The starting design was a 66-residue minibinder of three helices, modelled against a lipid/polyisoprenoid-binding YceI-like domain-containing protein from Christiangramia. Its first helix lay across the target's strands and adjoining loops, its second touched more sparingly, and its tyrosine-rich third helix covered a neighbouring hydrophobic patch. All structures and effects on binding described here were computed, not measured.

Target sequence: MKKFSLLLLLSIILMSCDKSDDATGIKESVEFIVHENSALKISENDFGTFVEVVDGDKLVFEYTFSKASDPEVADSGLDQYLYFELAANTADFQLTTNDFDVSNTYLRHSCFCPVTDFRRATSGEITAQKIGNLKWNISFEVAADYTINEGEEEFSGSIKFQNSGIFQPQ

Starting binder sequence: MILFFRLFRLYFDLQRLYYKLSREGGKNEEIVKAIKEILEPIEALLKKDYRRYRRYFIYYYYYYYQ

Predicted complex (target, then binder):
């Protein structure tokens, strides 16, 4: 009878297509945020792993990067996300591969690529110096290697990125 | 296949927006509810065809795209 879900879906898809405009340049943005009194909540459904910042007793560090699609190349945009959590009294720190389980270090990219959900970091380094109240100068290079099993085929790849900046409250 | 891929990315973007607005408190209650109501039918559509289109996209990506 009535296909409300299909009409809504079509509208959403059309809005996505209309975001491709004749901009003179490709827009980028980056944010480096620290959240007080927070924690990471990791959840999973049939489509993948999700990471949420919730209330808690820790510091949560959030990196986001967004690069819009080139108007001439469909689906060429790139988003990157990094989350990790540490004790509230943390000062200078260095996290390496063996620390990513305890720190719940998760990363995600969104692109024209086969994996676009959150993954636990499998390798890398995060190095930070506290430079003020709720301010850290942080450099990171992190990766999450993955395998995809489809039928009898096995495909491998990696989510990998690096950046540096000053993390502070919004 | 391309429409499925774009819907899949939109689903994750809306989920992220849902999380961020939910944390900002009660001023966003109506918007948060609306996003949740949109997420449910998107999940249903994705779940119906997910395994088939995921297989097609992975095959296309590794054998033709790259």
């Amino acid at each position: 009878m009535k296909k409300f879900s299909l009409l809504l879906l079509l509208s959403i898809i059309l809005m996505s297509c209309d975001k491709s405009d004749d901009a003179t340049g490709i827009k980028e943005s980056v944010e480096f945020i620290v959240h007080e009194n927070s924690a990471l909540k990791i959840s999973e459904n049939d489509f993948g792993t999700f990471v949420e910042v919730v209330d808690g007793d820790k510091l949560v560090f959030e990196y986001t990067f967004s690069k819009a699609s080139d108007p001439e190349v469909a689906d060429s945009g790139l988003d990157q996300y990094l989350y990790f959590e540490l004790a509230a009294n943390t000062a200078d720190f260095q996290l390496t591969t063996n620390d990513f389980d305890v720190s719940n270090t998760y990363l995600r990219h969104s692109c024209f690529c086969p994996v676009t959900d959150f993954r636990r970091a499998t390798s890398g380094e995060i190095t930070a110096q506290k430079i003020g109240n709720l301010k850290w100068n942080i450099s990171f290079e992190v990766a999450a290697d993955y395998t995809i099993n489809e039928g009898e085929e096995e495909f491998s790849g990696s989510i990998k990125f690096q950046n540096s900046g000053i993390f502070q409250p919004q | 296949m391309i429409l499925f891929f774009r819907l899949f990315r939109l689903y994750f973007d809306l989920q992220r927006l849902y999380y961020k607005l939910s944390r900002e408190g009660g001023k966003n209650e109506e918007i948060v509810k609306a996003i949740k109501e949109i997420l449910e039918p998107i999940e249903a559509l994705l779940k119906k065809d997910y395994r088939r289109y995921r297989r097609y996209f992975i095959y296309y990506y590794y054998y033709y795209y790259q």

Much of the interface gathered around three target features: F47 and nearby F50, the loop from C111 to P114, and the strand surface around I148 and F155. Each round mutated the template, meaning the best design so far, and was compared with it. Mutations always refer to the binder.

Round 1 tried I38F+E43Q in the second helix, where I38 touched target L8 and E43 lay against target F47. Predicted affinity decreased sharply. Q43 still met F47, but F38 found no stable partner, and binder Y62 lost its hydrogen bond to the backbone of target S156. The larger ring may have fitted poorly, although the two mutations were not tested separately.

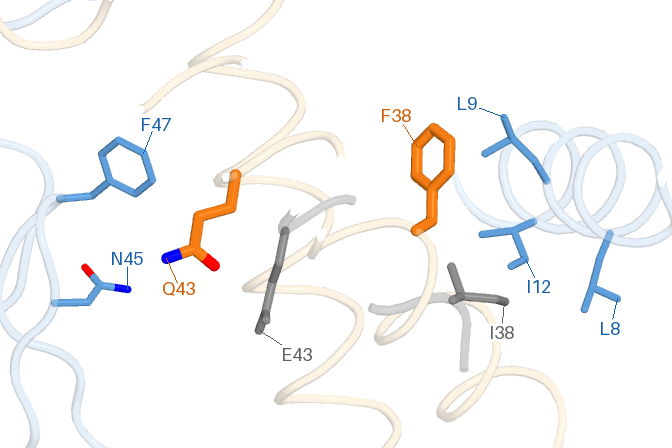
I38F+E43Q near target L8, L9 and F47, with old side chains in gray, new ones in orange and target residues in blue. Here and below, any dashes link polar atoms that lie close in one sampled model; the text goes by what most predictions agree on, which may be fewer bonds.

Round 2, R6E+R16F, replaced two arginines in the first helix. R6 formed a salt bridge with target D75, while R16 paired with target E62 and rested on target Y81. The variant was predicted to bind far worse. F16 joined target Y81, Y83 and F118, but both salt bridges were gone and E6 put a negative charge beside D75. That repulsion probably contributed, though its share is unknown.

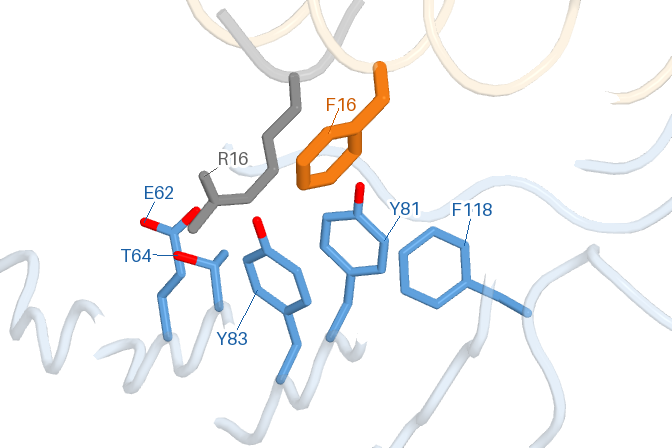
R16F among target E62, Y81, Y83 and F118.

In round 3, I2M+F8M changed first-helix residues that touched target F112 and F47, respectively. Predicted affinity stayed about the same, and the template was retained. Each methionine kept its predecessor's partner, suggesting that flexible hydrophobic chains could cover these rings adequately.

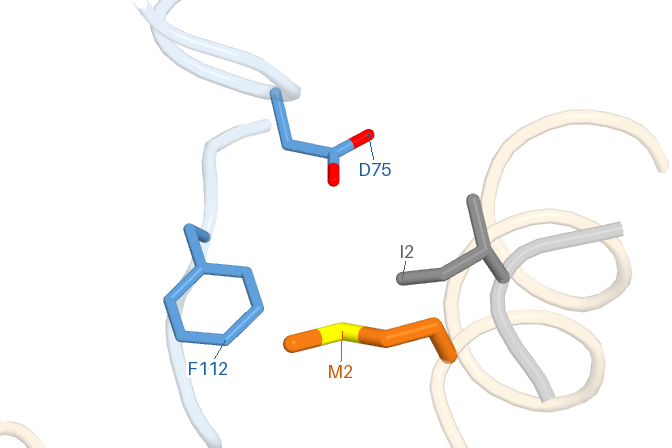
I2M beside target D75 and F112.

Round 4 made Y61M in the third helix, where the tyrosine lay over target F112, C113 and P114. This design was predicted to bind worse. Methionine reached the same residues, but binder F57 slipped off P114 and binder R23 lost a backbone hydrogen bond with target V53. A flat ring probably supported this loop better than a thin, mobile chain.

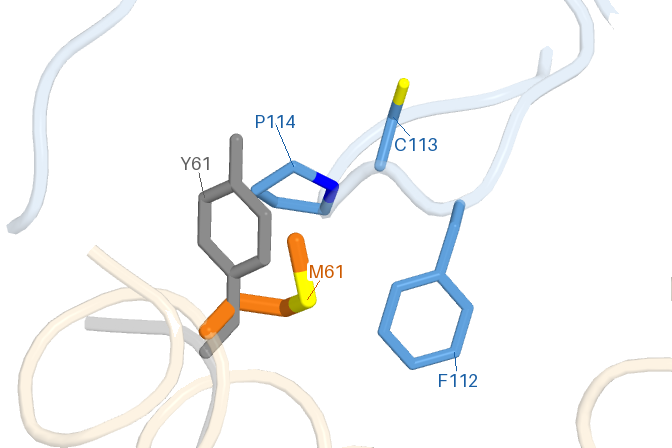
Y61M against target F112, C113 and P114.

Round 5 introduced F5H at a first-helix position touching target D75 and F112. Predicted affinity increased, and the variant became the template. Histidine stayed against F112 and added a hydrogen bond to the backbone of target C111. A ring with polar atoms seemed to suit this mix of aromatic surface and available backbone, even though binder R55 lost its salt bridge with target E150.

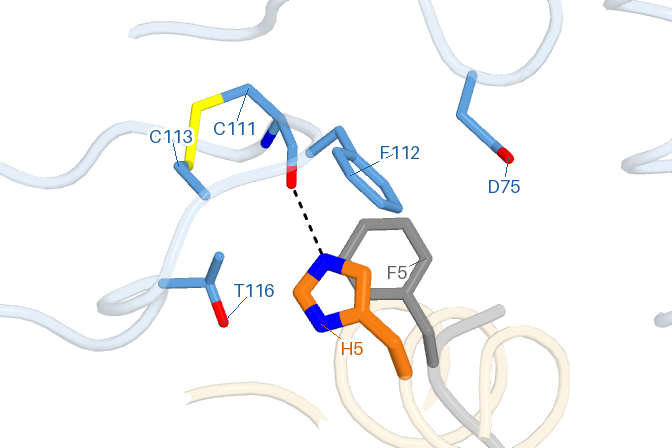
F5H beside target D75, C111 and F112.

Round 6 combined R16Q+Y61W. In the current template, R16 paired with target E62, touched target Y81 and hydrogen-bonded to target Y83, while Y61 covered target C113 and P114. The pair was predicted to bind better, and both mutations were carried forward. Q16 gave up the salt bridge but kept the Y83 bond and reached target F118. W61 spanned target F112 through P114 and hydrogen-bonded to the F112 backbone. Tryptophan's broad ring and NH donor offer a plausible explanation, but the gain cannot be assigned to either mutation alone.

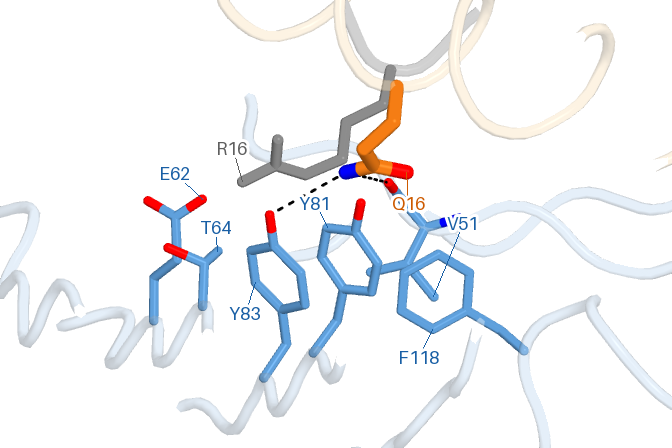
R16Q among target E62, Y81, Y83 and F118.

Round 7 tested Y62W. This third-helix tyrosine contacted target P114, F155 and S156, with a hydrogen bond to the S156 backbone. Predicted affinity decreased. Tryptophan kept those neighbours without the bond, and the adjacent binder Y63 lost its hold on target E153 and F155. The extra bulk may have disturbed how this end of the helix was seated.

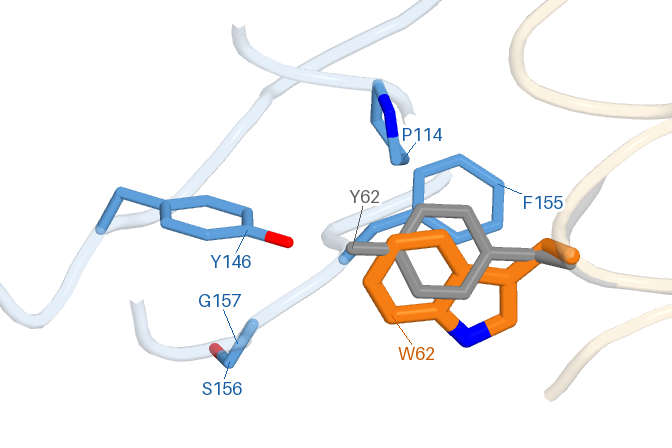
Y62W near target P114, F155 and S156.

In round 8, F8L replaced the first-helix ring that leaned on target F47. The result was predicted to bind better, so F8L joined F5H, R16Q and Y61W in the template. Leucine touched the same residue, and the contacts alone did not explain the gain. Its compact, branched shape may simply have fitted better beside F47.

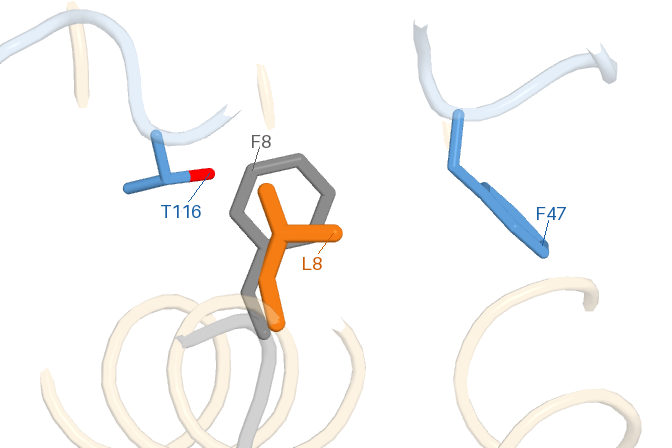
F8L next to target F47 and T116.

Round 9 made Y59R in the third helix, where tyrosine lay against target E150 and F155 and hydrogen-bonded to the E150 backbone. Predicted affinity was essentially unchanged, and Y59 stayed. Arginine kept the F155 contact and formed a salt bridge with target E153, while binder I58 and Y60 lost some packing. The gains and losses may have cancelled.

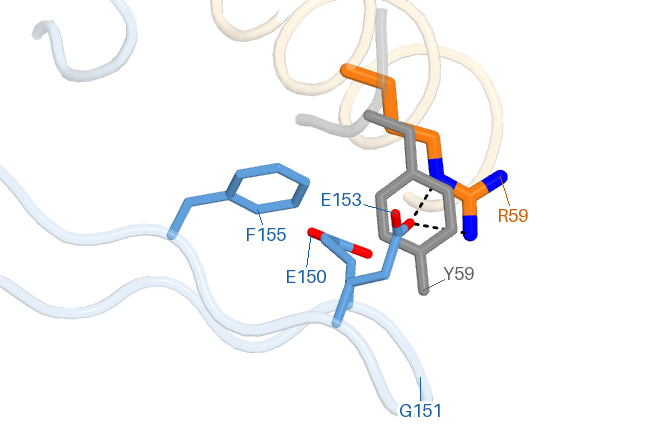
Y59R near target E150, E153 and F155.

Round 10 tried W61L, exchanging the tryptophan that covered target F112, C113 and P114 and bonded to the F112 backbone. The variant was predicted to bind worse. Leucine touched the same loop residues but could not supply the hydrogen bond, and binder R9 and D13 lost bonds to target G77 and S110, respectively. Together with Y61M, this suggested that the loop preferred an aromatic partner at binder position 61.

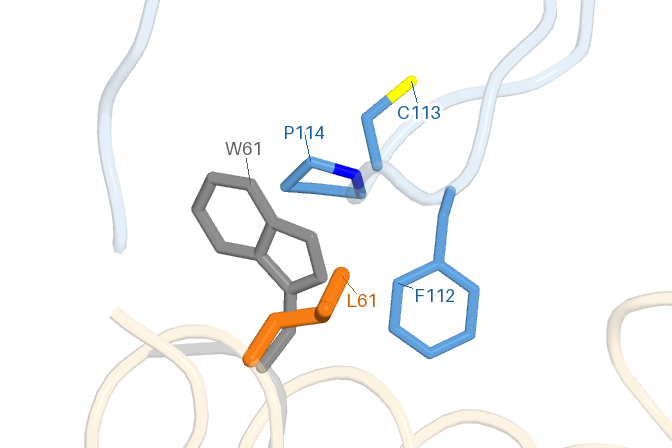
W61L against target F112, C113 and P114.

Round 11 paired S22E+F57W. S22, in the first helix, had no consistent target partner, and F57, in the third, touched target F112 and C113. There was little change in predicted affinity, and neither mutation was kept. W57 stayed on F112 and hydrogen-bonded to the backbone of target P114, whereas E22 sat near the like charge of target E52. The effects could have been opposed, or both small.

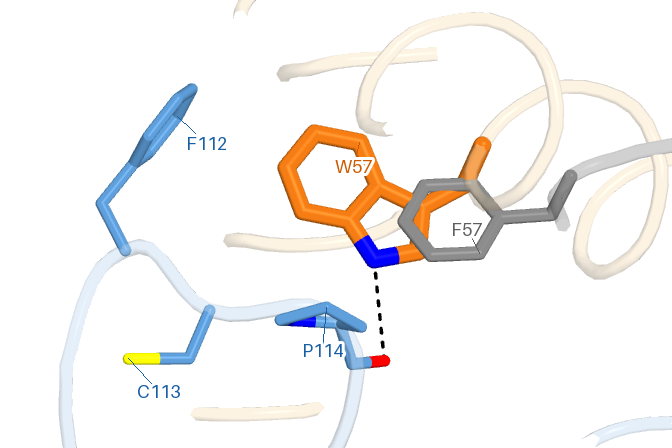
F57W beside target F112, C113 and P114.

Round 12 brought together F57W+Y59R, replacing the phenylalanine on target F112 and C113 and the tyrosine on target E150 and F155. This design was predicted to bind about as well as the template, which stood. W57 bonded to the backbone of target C113 and P114, and R59 paired with target E153. Binder R54, however, lost its own bond to P114, so the new polar contacts may largely have substituted for old ones.

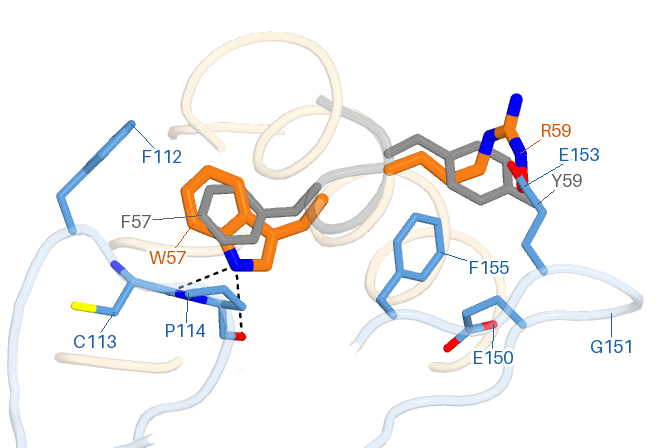
F57W+Y59R with target F112, C113, P114, E150, E153 and F155.

In round 13, I58L altered a third-helix residue nestled among target P114, I148, E150 and F155. Predicted affinity held roughly level, and I58 was retained. Leucine reached the same partners, although binder Y59 lost contact with E150. The site appeared to tolerate a shift in side-chain branching.

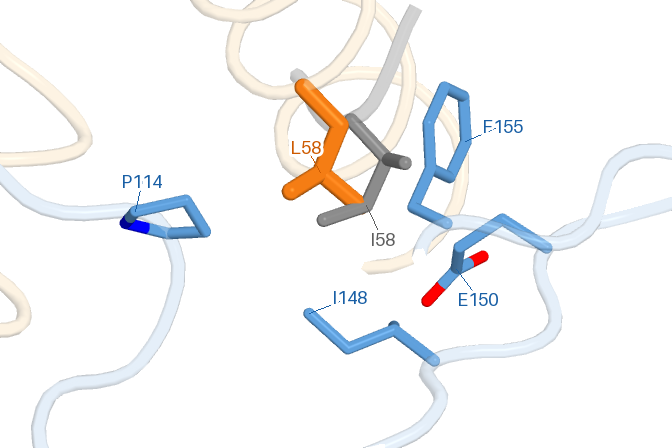
I58L among target P114, I148, E150 and F155.

Round 14, I58V, shortened that same isoleucine between target P114, I148, E150 and F155. The variant was predicted to bind neither better nor worse and was set aside. Valine no longer reached P114 but kept the rest, implying that this particular contact contributed little.

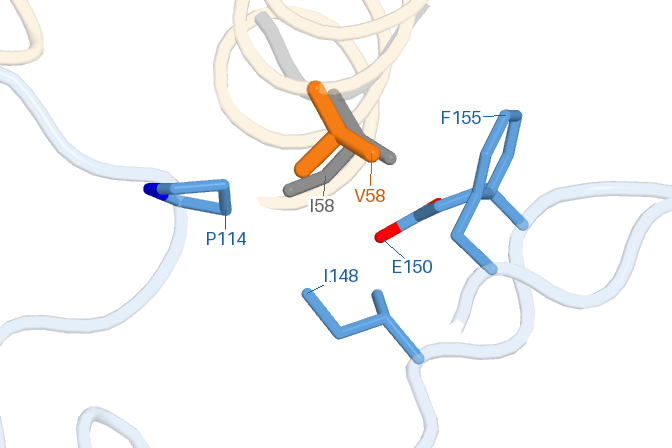
I58V among target P114, I148, E150 and F155.

Round 15 made Y62F, removing the hydroxyl from the ring that touched target P114, F155 and S156. Predicted affinity hardly moved, and the template kept its tyrosine. Phenylalanine remained on P114 and F155 but lost S156, including the backbone hydrogen bond. That bond thus seemed dispensable, making size or shape the likelier problem with Y62W.

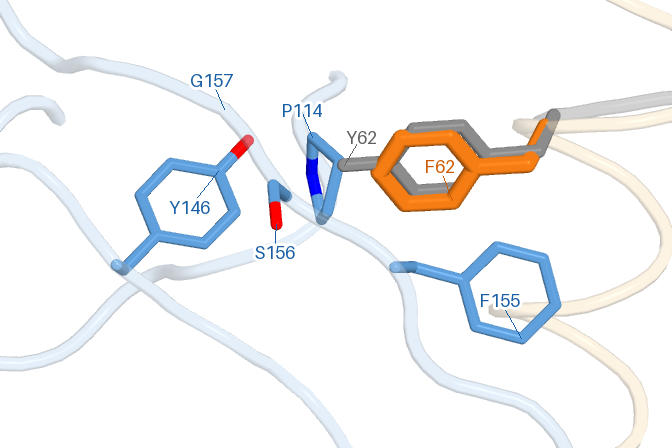
Y62F near target P114, F155 and S156.

Round 16 tested E43Y, where the second-helix glutamate rested against target F47. Predicted binding was comparable, so the mutation was not adopted. Tyrosine kept F47 and hydrogen-bonded to target D46, which also gained a salt bridge with binder K47. These polar contacts may have offered little beyond the interactions with water that they replaced.

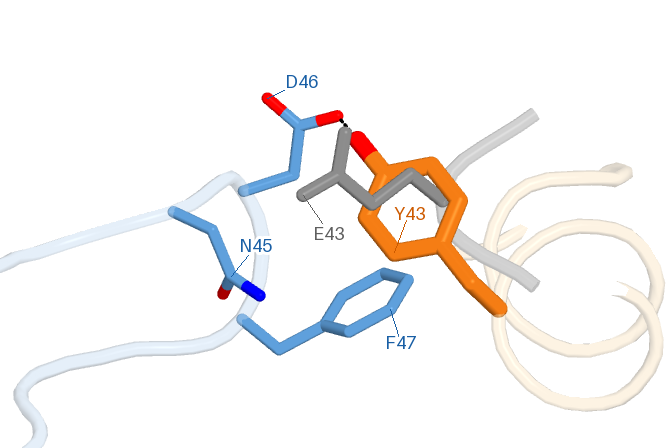
E43Y beside target N45, D46 and F47.

Round 17 replaced two lysines through K20L+K47Y. Binder K20 formed a salt bridge with target E31, and binder K47 lay along target F47. Predicted affinity decreased. Y47 kept its contact and added a hydrogen bond to target D46, but L20 only grazed target E62 and Y83, and binder R23 lost its links to target S38 and D55. Disruption of this polar network was a plausible cause, though neither mutation was tried alone.

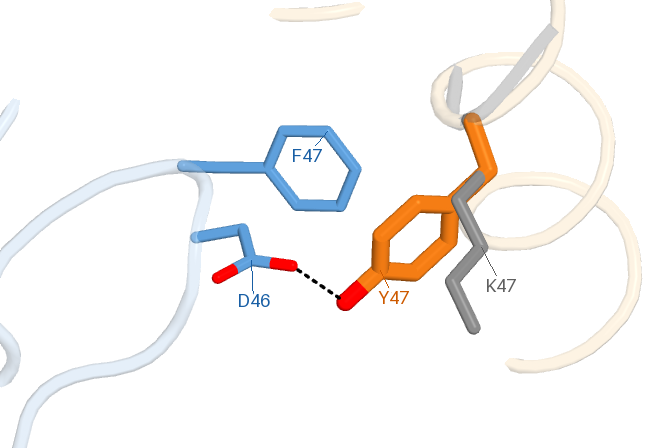
K47Y beside target D46 and F47.

The best design overall was the template established in round 8, carrying F5H+F8L+R16Q+Y61W. It was predicted to bind far better than the starting design, and its interface was modelled with confidence.

Final binder sequence: MILFHRLLRLYFDLQQLYYKLSREGGKNEEIVKAIKEILEPIEALLKKDYRRYRRYFIYYWYYYYQ

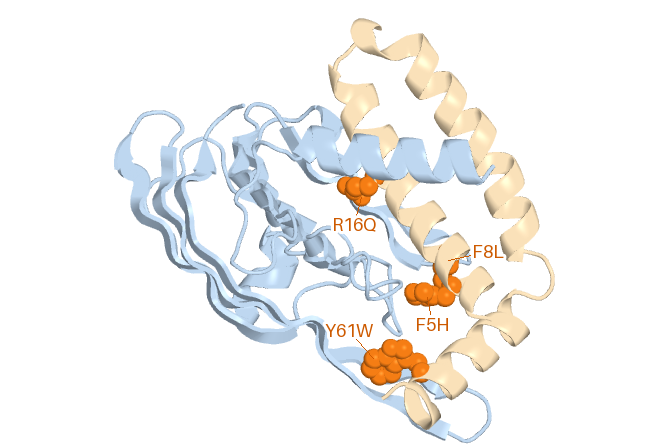
The whole final complex, with the target in pale blue, the binder in pale orange and side chains that differ from the start as orange spheres.

For this target, the predictions favored a binder that met the C111 to P114 loop with rings able to hydrogen-bond to its backbone: histidine at binder position 5 and tryptophan at 61, the latter gained together with glutamine at 16. Against target F47, they favored leucine over phenylalanine at binder position 8. The surface around target F155 was served by an aliphatic residue at binder position 58, whether isoleucine, leucine or valine, and by tyrosine or phenylalanine at 62. The best design also kept binder R6, K20 and R23 opposite target D75, E31 and D55, respectively.

The predictions argued against methionine or leucine at binder position 61 and tryptophan at 62. Less certainly, because the mutations came in pairs, they disfavored an acid at 6, phenylalanine at 16 or 38, and leucine at 20. New hydrogen bonds or salt bridges from binder positions 43, 57 and 59 brought no clear increase in predicted affinity, so an added contact was not in itself evidence of a better design.